Nanobody designs against a Patescibacteria thymidylate kinase

The target was thymidylate kinase from the Patescibacteria group: MKNPYRGKFIVIEGIDGAGGETQSTLLFNFFKKEKISVERLTYPDYKEPIGRLIHEFLHKKYEFSPSTQFLLYLTDFLKDKEKIKKWLKEGKIVISDRYFTSTLAYQCLRGFSPEKALKIAKLLELPRPDLIIYLKVSPEISMKRKYKEKRNLDRNEKDKKFLGQLVKLYKETLIKNSVFGKWVIIDGEKPIPIVFEEIKKNL

The starting nanobody, numbered sequentially along the chain, was: QVQLQESGGGLVQPGGSLRLSCAASGDLSDIISVGWYRQSPGKQRELVATIFRKGFKVHVYSVKGRFTISRENAKNAWYLQMNSLKPEDTGVYYCHAERSGGGESWGQGTQVTVSS

The predicted pose of the binder on its target:
């Protein structure tokens, strides 16, 4: 029997600089202010050991094979698997700023097989999102936003060619084929309040 | 302009049930969400439940498991099924619509009284 009060798992996706942190925070605060049970996750989870190692990789302190990169990101999600399942069973909304869907884009573009990634996620019963919101921005806007936000860009943020390939992979493979869940595209180049209104329209 | 009309309120004993209805008329093309708010005596109006345009439903934690919001698109109607009612659920229940661009519409309210 379907539980009509099961929670909803919402993932916000996009290339670097697409506004995911801002929009996931706005959505979280919107539900919290209205006294709706909500939790927020951010990946990579830089406050935890796996996320700290991912941070060092992104800033070129370490080099890892595509398989090692994939396993690091996957581990970062899996550490929260039971917590996410519990929250959803309790009827909470779970908002994630990035998730396995980023790994399908970034790490698979760097050489890990998307087919293998999806099979492994299925075998490990990684929770699937109910809605994936893609914040669409161009590589040019991505880079402009990131240079204004910080001085020390990571390996992905400063590589315009990689960002262009990433946009193409999101659009033509992940979104077009509804990979790992239901996707909606929202114009992330609009002003912050307009983007947030568009997110709410798609709920 | 959106006009909202509530119905279905009344007096019930604790543990009872009521179903509130909200009928909408006017230009509904810009609605983001429709929901129910309640105002208990001496308190501010608070959210109870809302349903977003594409069907995403939310309920506040104080009513979860007891109240269910639903929509009947063919009638432009929204419902709040209230089960296992408690005295603290007593109040005026308002239908509310949020529109694009920050517009809002409110019904006039329907009284729900839960008393032994």
């Amino acid at each position: 029997m379907k539980n009509p009060y099961r929670g909803k798992f919402i993932v916000i996706e996009g290339i670097d600089g697409a506004g995911g942190e801002t929009q996931s925070t706005l959505l979280f605060n919107f539900f919290k202010k209205e006294k709706i049970s909500v939790e927020r996750l951010t990946y990579p989870d830089y406050k935890e050991p796996i996320g700290r190692l991912i941070h060092e990789f992104l800033h070129k302190k370490y080099e890892f094979s595509p398989s090692t990169q994939f396993l690091l990101y996957l581990t970062d999600f899996l550490k929260d698997k039971e917590k996410i399942k519990k929250w959803l069973k309790e009827g909470k909304i779970v908002i994630s700023d990035r998730y396995f869907t980023s790994t399908l884009a970034y790490q698979c573009l760097r050489g890990f097989s998307p087919e293998k990634a999806l099979k492994i996620a299925k075998l490990l019963e990684l929770p699937r999102p109910d809605l994936i919101i893609y914040l669409k921005v161009s590589p040019e806007i991505s880079m402009k936003r990131k240079y204004k936000e910080k001085r020390n860009l990571d390996r992905n943020e400063k590589d315009k060619k990689f960002l262009g390939q990433l946009v193409k992979l999101y659009k033509e493979t992940l979104i077009k084929n509804s990979v790992f869940g239901k996707w909606v595209i929202i114009d992330g180049e609009k002003p912050i309040p307009i983007v947030f209104e568009e997110i709410k329209k798609n709920l | 302009q959106v006009q909202l009309q509530e119905s279905g309120g009344g007096l019930v004993q604790p543990g009872g049930s009521l179903r509130l209805s909200c009928a909408a008329s006017g230009d509904l093309s810009d609605i983001i969400s429709v929901g129910w708010y309640r105002q208990s005596p001496g308190k501010q109006r608070e959210l109870v439940a809302t349903i977003f345009r594409k069907g995403f439903k939310v309920h506040v934690y104080s009513v979860k498991g007891r109240f269910t919001i639903s929509r009947e698109n063919a009638k432009n109607a929204w419902y709040l099924q209230m089960n296992s009612l408690k005295p603290e659920d007593t109040g005026v229940y308002y239908c509310h619509a949020e529109r694009s661009g920050g517009g809002e519409s409110w019904g006039q309210g329907t009284q729900v009284t839960v008393s032994s």

All structures and binding outcomes here are computational predictions, and none comes from an assay.

The first design made the edit F52L in CDR2 and ranked far lower than the starting nanobody, which stayed the reference. F52 had rested against target residues F30, F31, K200 and L203, and with leucine no reliable pose emerged. This largely greasy patch probably needed the broad face of an aromatic ring.

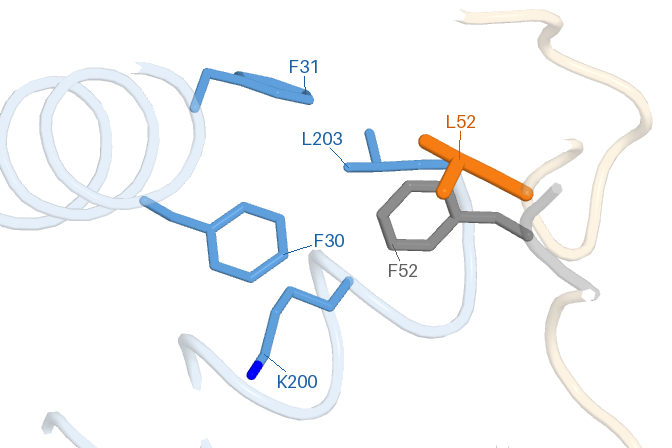
F52L near target F30, F31, K200 and L203, with the old side chain gray, the new one orange and target residues blue. The close-ups each come from a single predicted structure, whose polar contacts are dashed; the description keeps to bonds found in a majority of the models.

F56G, also in CDR2, was computed to be strongly unfavorable and was dropped. F56 had lain against the target's K8, I10, I93 and L203. Glycine left no side chain to cover them and may have loosened the backbone, and the model could not place the binder with confidence.

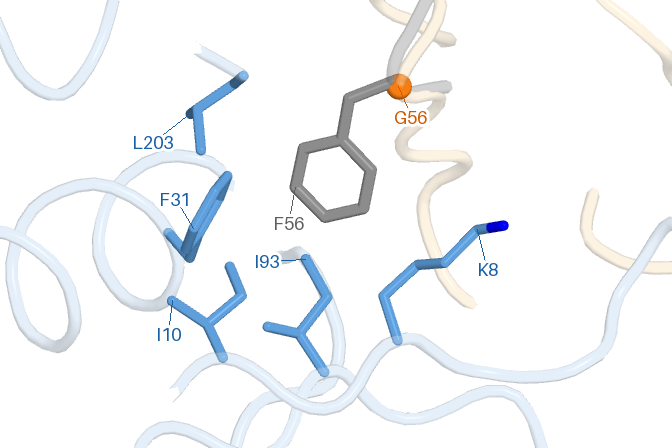
F56G laid onto the earlier pose, with target K8, I10, F31, I93 and L203.

With F52L/S100F, computed binding went down sharply, and the reference stood. The pair removed the ring at 52 and the hydroxyl through which S100, in CDR3, had hydrogen-bonded to target K201. The pose was uncertain, as with F52L alone, so little could be learned about F100.

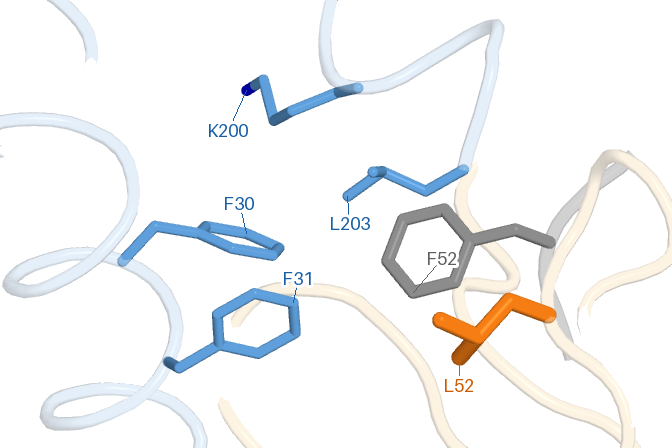
F52L from the double edit, with target F30, F31, K200 and L203.

V58I in CDR2 underperformed in silico and was not kept. V58 had touched target I36, and the isoleucine variant had no dependable pose. The chemistry was nearly unchanged, which suggested little room for an extra carbon.

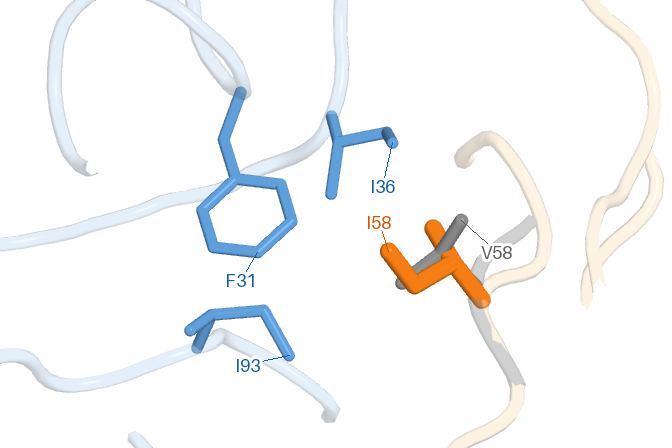
V58I beside target F31, I36 and I93.

K54G/S100M ranked far higher and became the reference. In CDR2, K54 had touched and hydrogen-bonded to target N202 and made a backbone hydrogen bond with L203. G54 bonded to the backbone of K201 instead, while the binder's G55 took over L203. M100 traded the serine's hydrogen bond for packing along target E197, E198 and K201. The binder's G102 also gained a backbone hydrogen bond to E197, although R53 now sat near the like charge of K201. Glycine may have let the loop settle against the target's C-terminus, and methionine may have suited the aliphatic stems of those charged residues, but neither edit was tried alone.

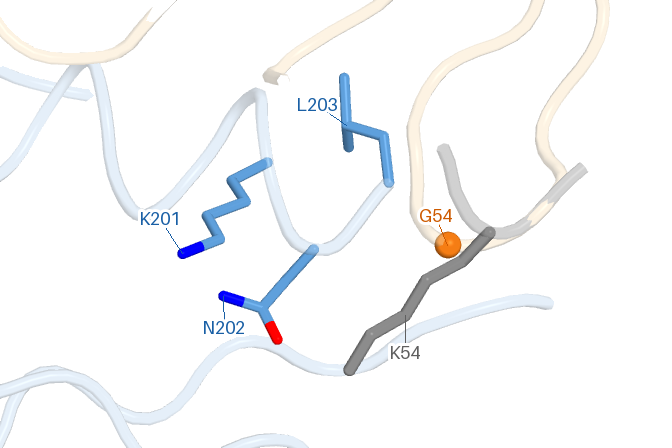
K54G next to target K201, N202 and L203.

The next design, R53S in CDR2, was expected to be a stronger binder and was carried forward. R53 had pressed against target K201, putting positive charge beside positive charge. Serine only grazed the lysine, so relief of that repulsion apparently outweighed the lost packing.

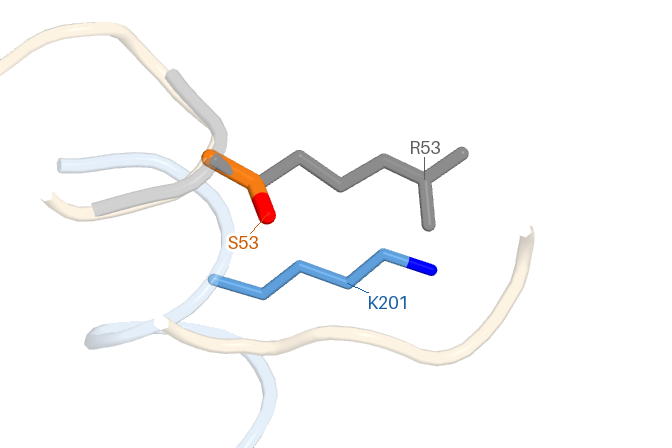
R53S and target K201.

I32L in CDR1 sent computed binding down steeply and was discarded. I32 had nestled against target E197, K200 and K201, whereas the leucine variant could not be positioned reliably. The two side chains are isomers, so the fit likely depended on the shape of isoleucine, which branches close to the backbone.

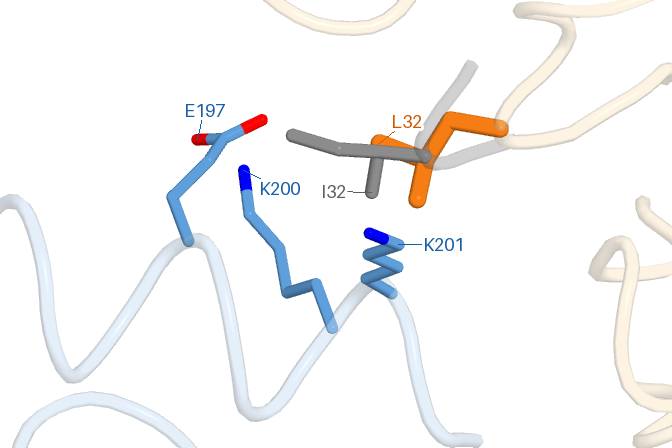
I32L among target E197, K200 and K201.

The CDR3 pair E98R/R99K ranked lower, leaving the reference in place. E98 had formed a salt bridge with target K200, and R98 formed one with target E34 instead. Position 99 only brushed E197 with either side chain. The binder's Y37 and K64 gained hydrogen bonds to target E34 and the E90 backbone, but its I32, L47 and F52 lost their packing on E197, E34 and F31, respectively. The charge reversal may have shifted the binder at the expense of close packing, though it was not tested separately.

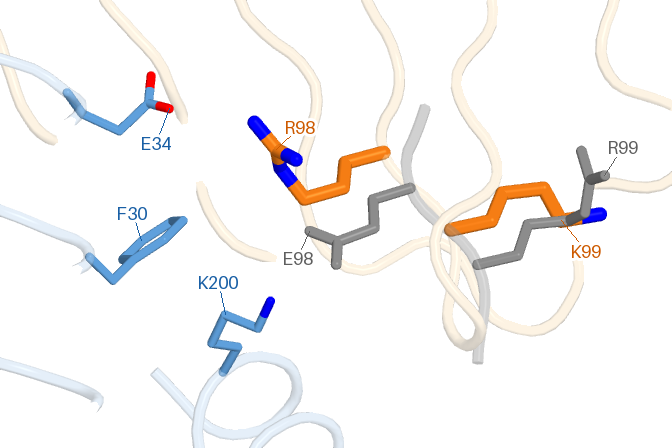
E98R/R99K with target F30, E34 and K200.

F56L outperformed the reference in silico and replaced it. Leucine kept the packing on target K8 and L203 and the backbone hydrogen bond with L203, while giving up the ring's contacts with I10 and I93. The contacts alone did not explain the gain. Given the F56G result, a medium-sized hydrophobic side chain perhaps filled the site with the least crowding.

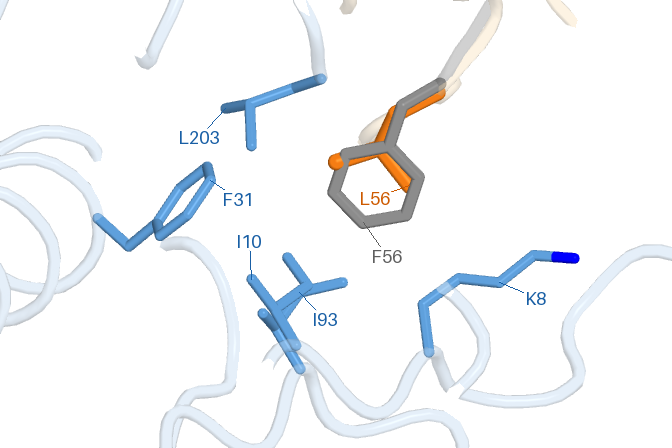
F56L with target K8, I10, F31, I93 and L203.

I32Q/G54L was expected to be a much weaker binder and was set aside. It put a polar amide where I32 had packed on target E197, K200 and K201, and added bulk where G54 had met the K201 backbone. No trustworthy pose resulted, and either edit could have been responsible.

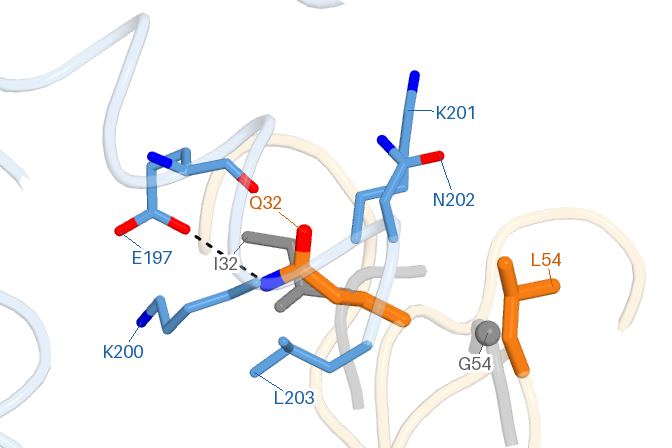
I32Q/G54L near target E197, K200, K201, N202 and L203.

L56Y was computed to be unfavorable, so leucine stayed. Tyrosine preserved the contacts with target K8 and L203 and reached I93 too, but the binder's V58 lost touch with target F31. The larger ring may have nudged this neighbor out of place.

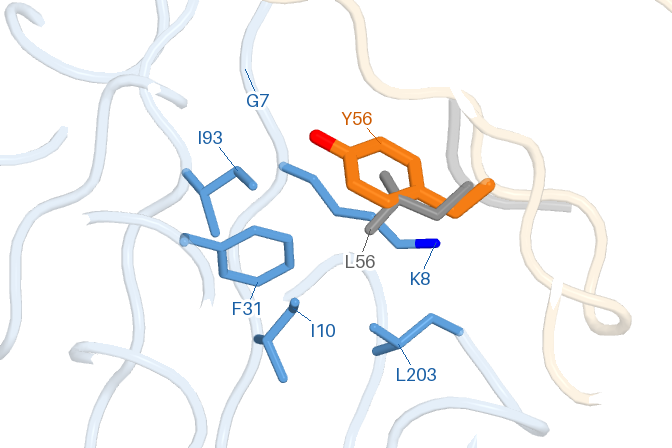
L56Y with target G7, K8, I10, F31, I93 and L203.

G54D/V58R ranked far below the reference, which was retained. G54 had bonded to the backbone of target K201, and V58 by then packed on target F31, I36 and I93. The variant gave no convincing pose. A long, charged arginine would plausibly fit poorly among those nonpolar residues, but its effect could not be separated from the loss of glycine.

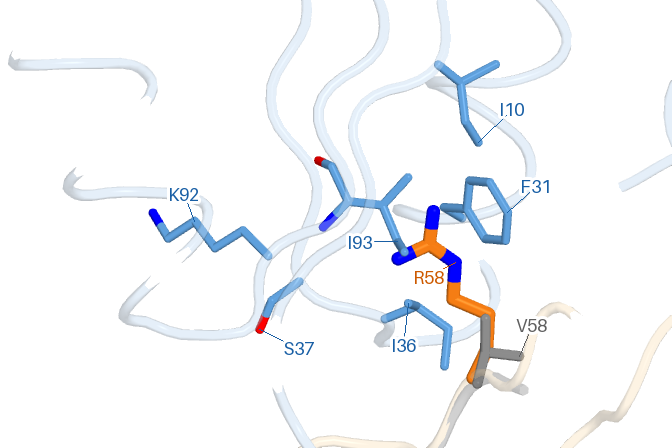
V58R laid onto the earlier pose, with target I10, F31, I36, S37, K92 and I93.

R99Y left computed binding about level and was not adopted. Like arginine, tyrosine made only glancing contact with target E197, consistent with a position outside the core of the interface. The binder's L47 gained packing on target I36, while its D30 lost a salt bridge with K201.

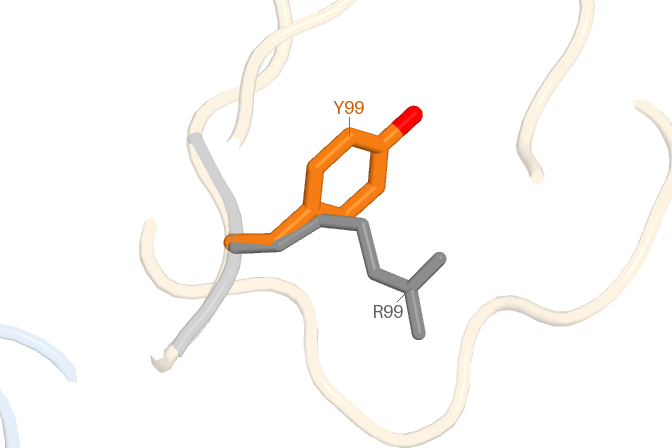
R99Y, with no target residue close enough to be drawn.

G54F/V58I underperformed badly in silico and went no further. It enlarged both the glycine at the target's K201 backbone and the valine against F31, I36 and I93, and the binder's placement became uncertain. V58I had already ranked lower alone, so the ring at 54 could not be assigned all the blame.

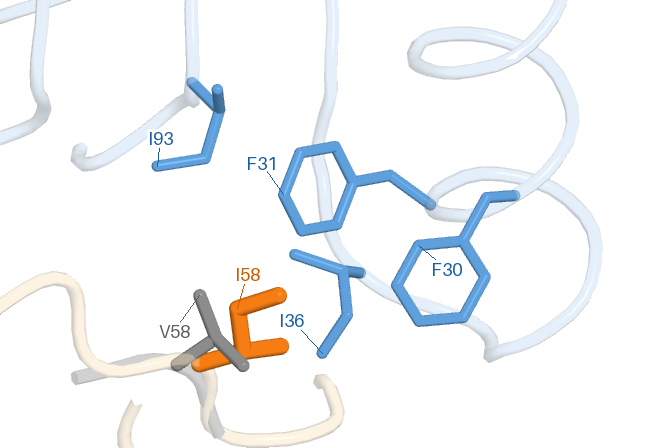
V58I laid onto the earlier pose, with target F30, F31, I36 and I93.

With I31L/G103R, computed binding went up, and this design became the reference. Position 31 in CDR1 barely reached target K201 before or after, and position 103 in CDR3 had no lasting target contact in either form. The binder's L56 did gain packing on target I93. Any benefit was probably indirect, and it could not be traced to one edit.

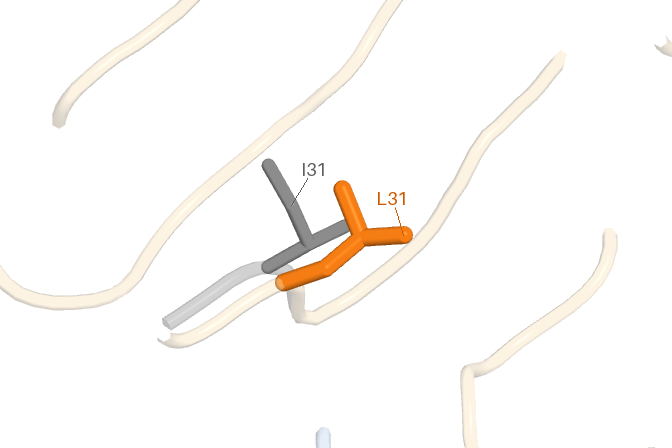
I31L, with no target residue near enough to be shown.

G54W was computed to be highly unfavorable and was rejected. Tryptophan lay against target N202 and made a backbone hydrogen bond with L203 in place of glycine's bond with K201, much as the original lysine had. The binder's S53 gained a hydrogen bond to the K201 backbone but stopped packing on that residue. This single edit suggested that a bulky side chain at 54 forced a less favorable loop arrangement.

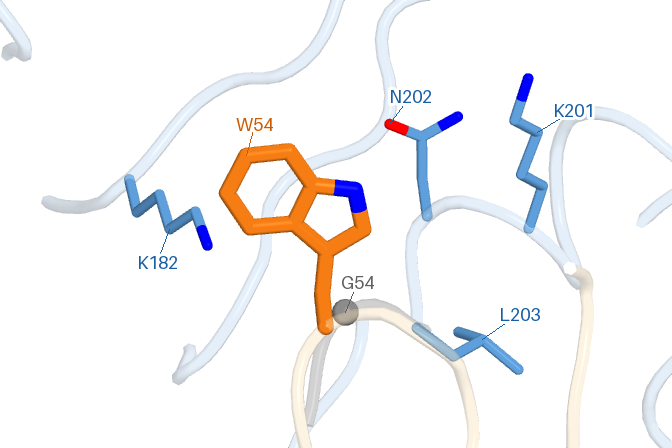
G54W with target K182, K201, N202 and L203.

L56W ranked lower and was not taken forward. Tryptophan kept leucine's contacts with target K8, I93 and L203 and extended to I10 and L131. As with phenylalanine and tyrosine, touching more of the target did not help, possibly because the ring crowded the site.

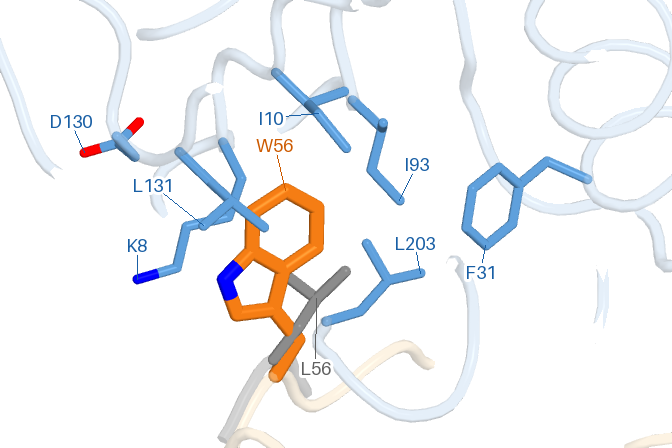
L56W with target K8, I10, F31, I93, D130, L131 and L203.

The best design overall carried I31L/R53S/K54G/F56L/S100M/G103R and ranked far higher than the start, with a confidently predicted interface. Its sequence was: QVQLQESGGGLVQPGGSLRLSCAASGDLSDLISVGWYRQSPGKQRELVATIFSGGLKVHVYSVKGRFTISRENAKNAWYLQMNSLKPEDTGVYYCHAERMGGRESWGQGTQVTVSS

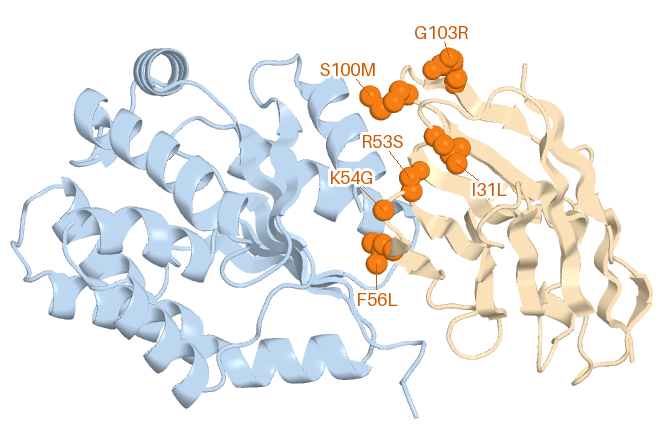
The final complex, with the target pale blue, the binder pale orange and side chains that differ from the start as orange spheres.

On this target, the predictions favored a close hydrophobic fit from CDR2: an aromatic F52 against target F30, F31, K200 and L203, a medium-sized L56 against K8, I93 and L203, and a compact V58 against I36 and I93. They also favored a small, uncharged residue at binder position 53 and glycine at 54, with the loop's backbone bonded to target K201 and L203. Along the target's C-terminal helix, the top-ranked design used I32 and M100 for packing, G101 and G102 for backbone hydrogen bonds to E197, and D30 and E98 for salt bridges with K201 and K200. Its framework residues L47, V60, Y61 and K64 also met the target, around E34 to I36 and G91, but were never varied.

The predictions argued against leucine at binder positions 32 or 52, positive charge at 53, bulk at 54, glycine or an aromatic ring at 56, anything tried that was larger than valine at 58, and probably charge reversal at 98. In these models, fit counted for more than how much of the target a side chain touched.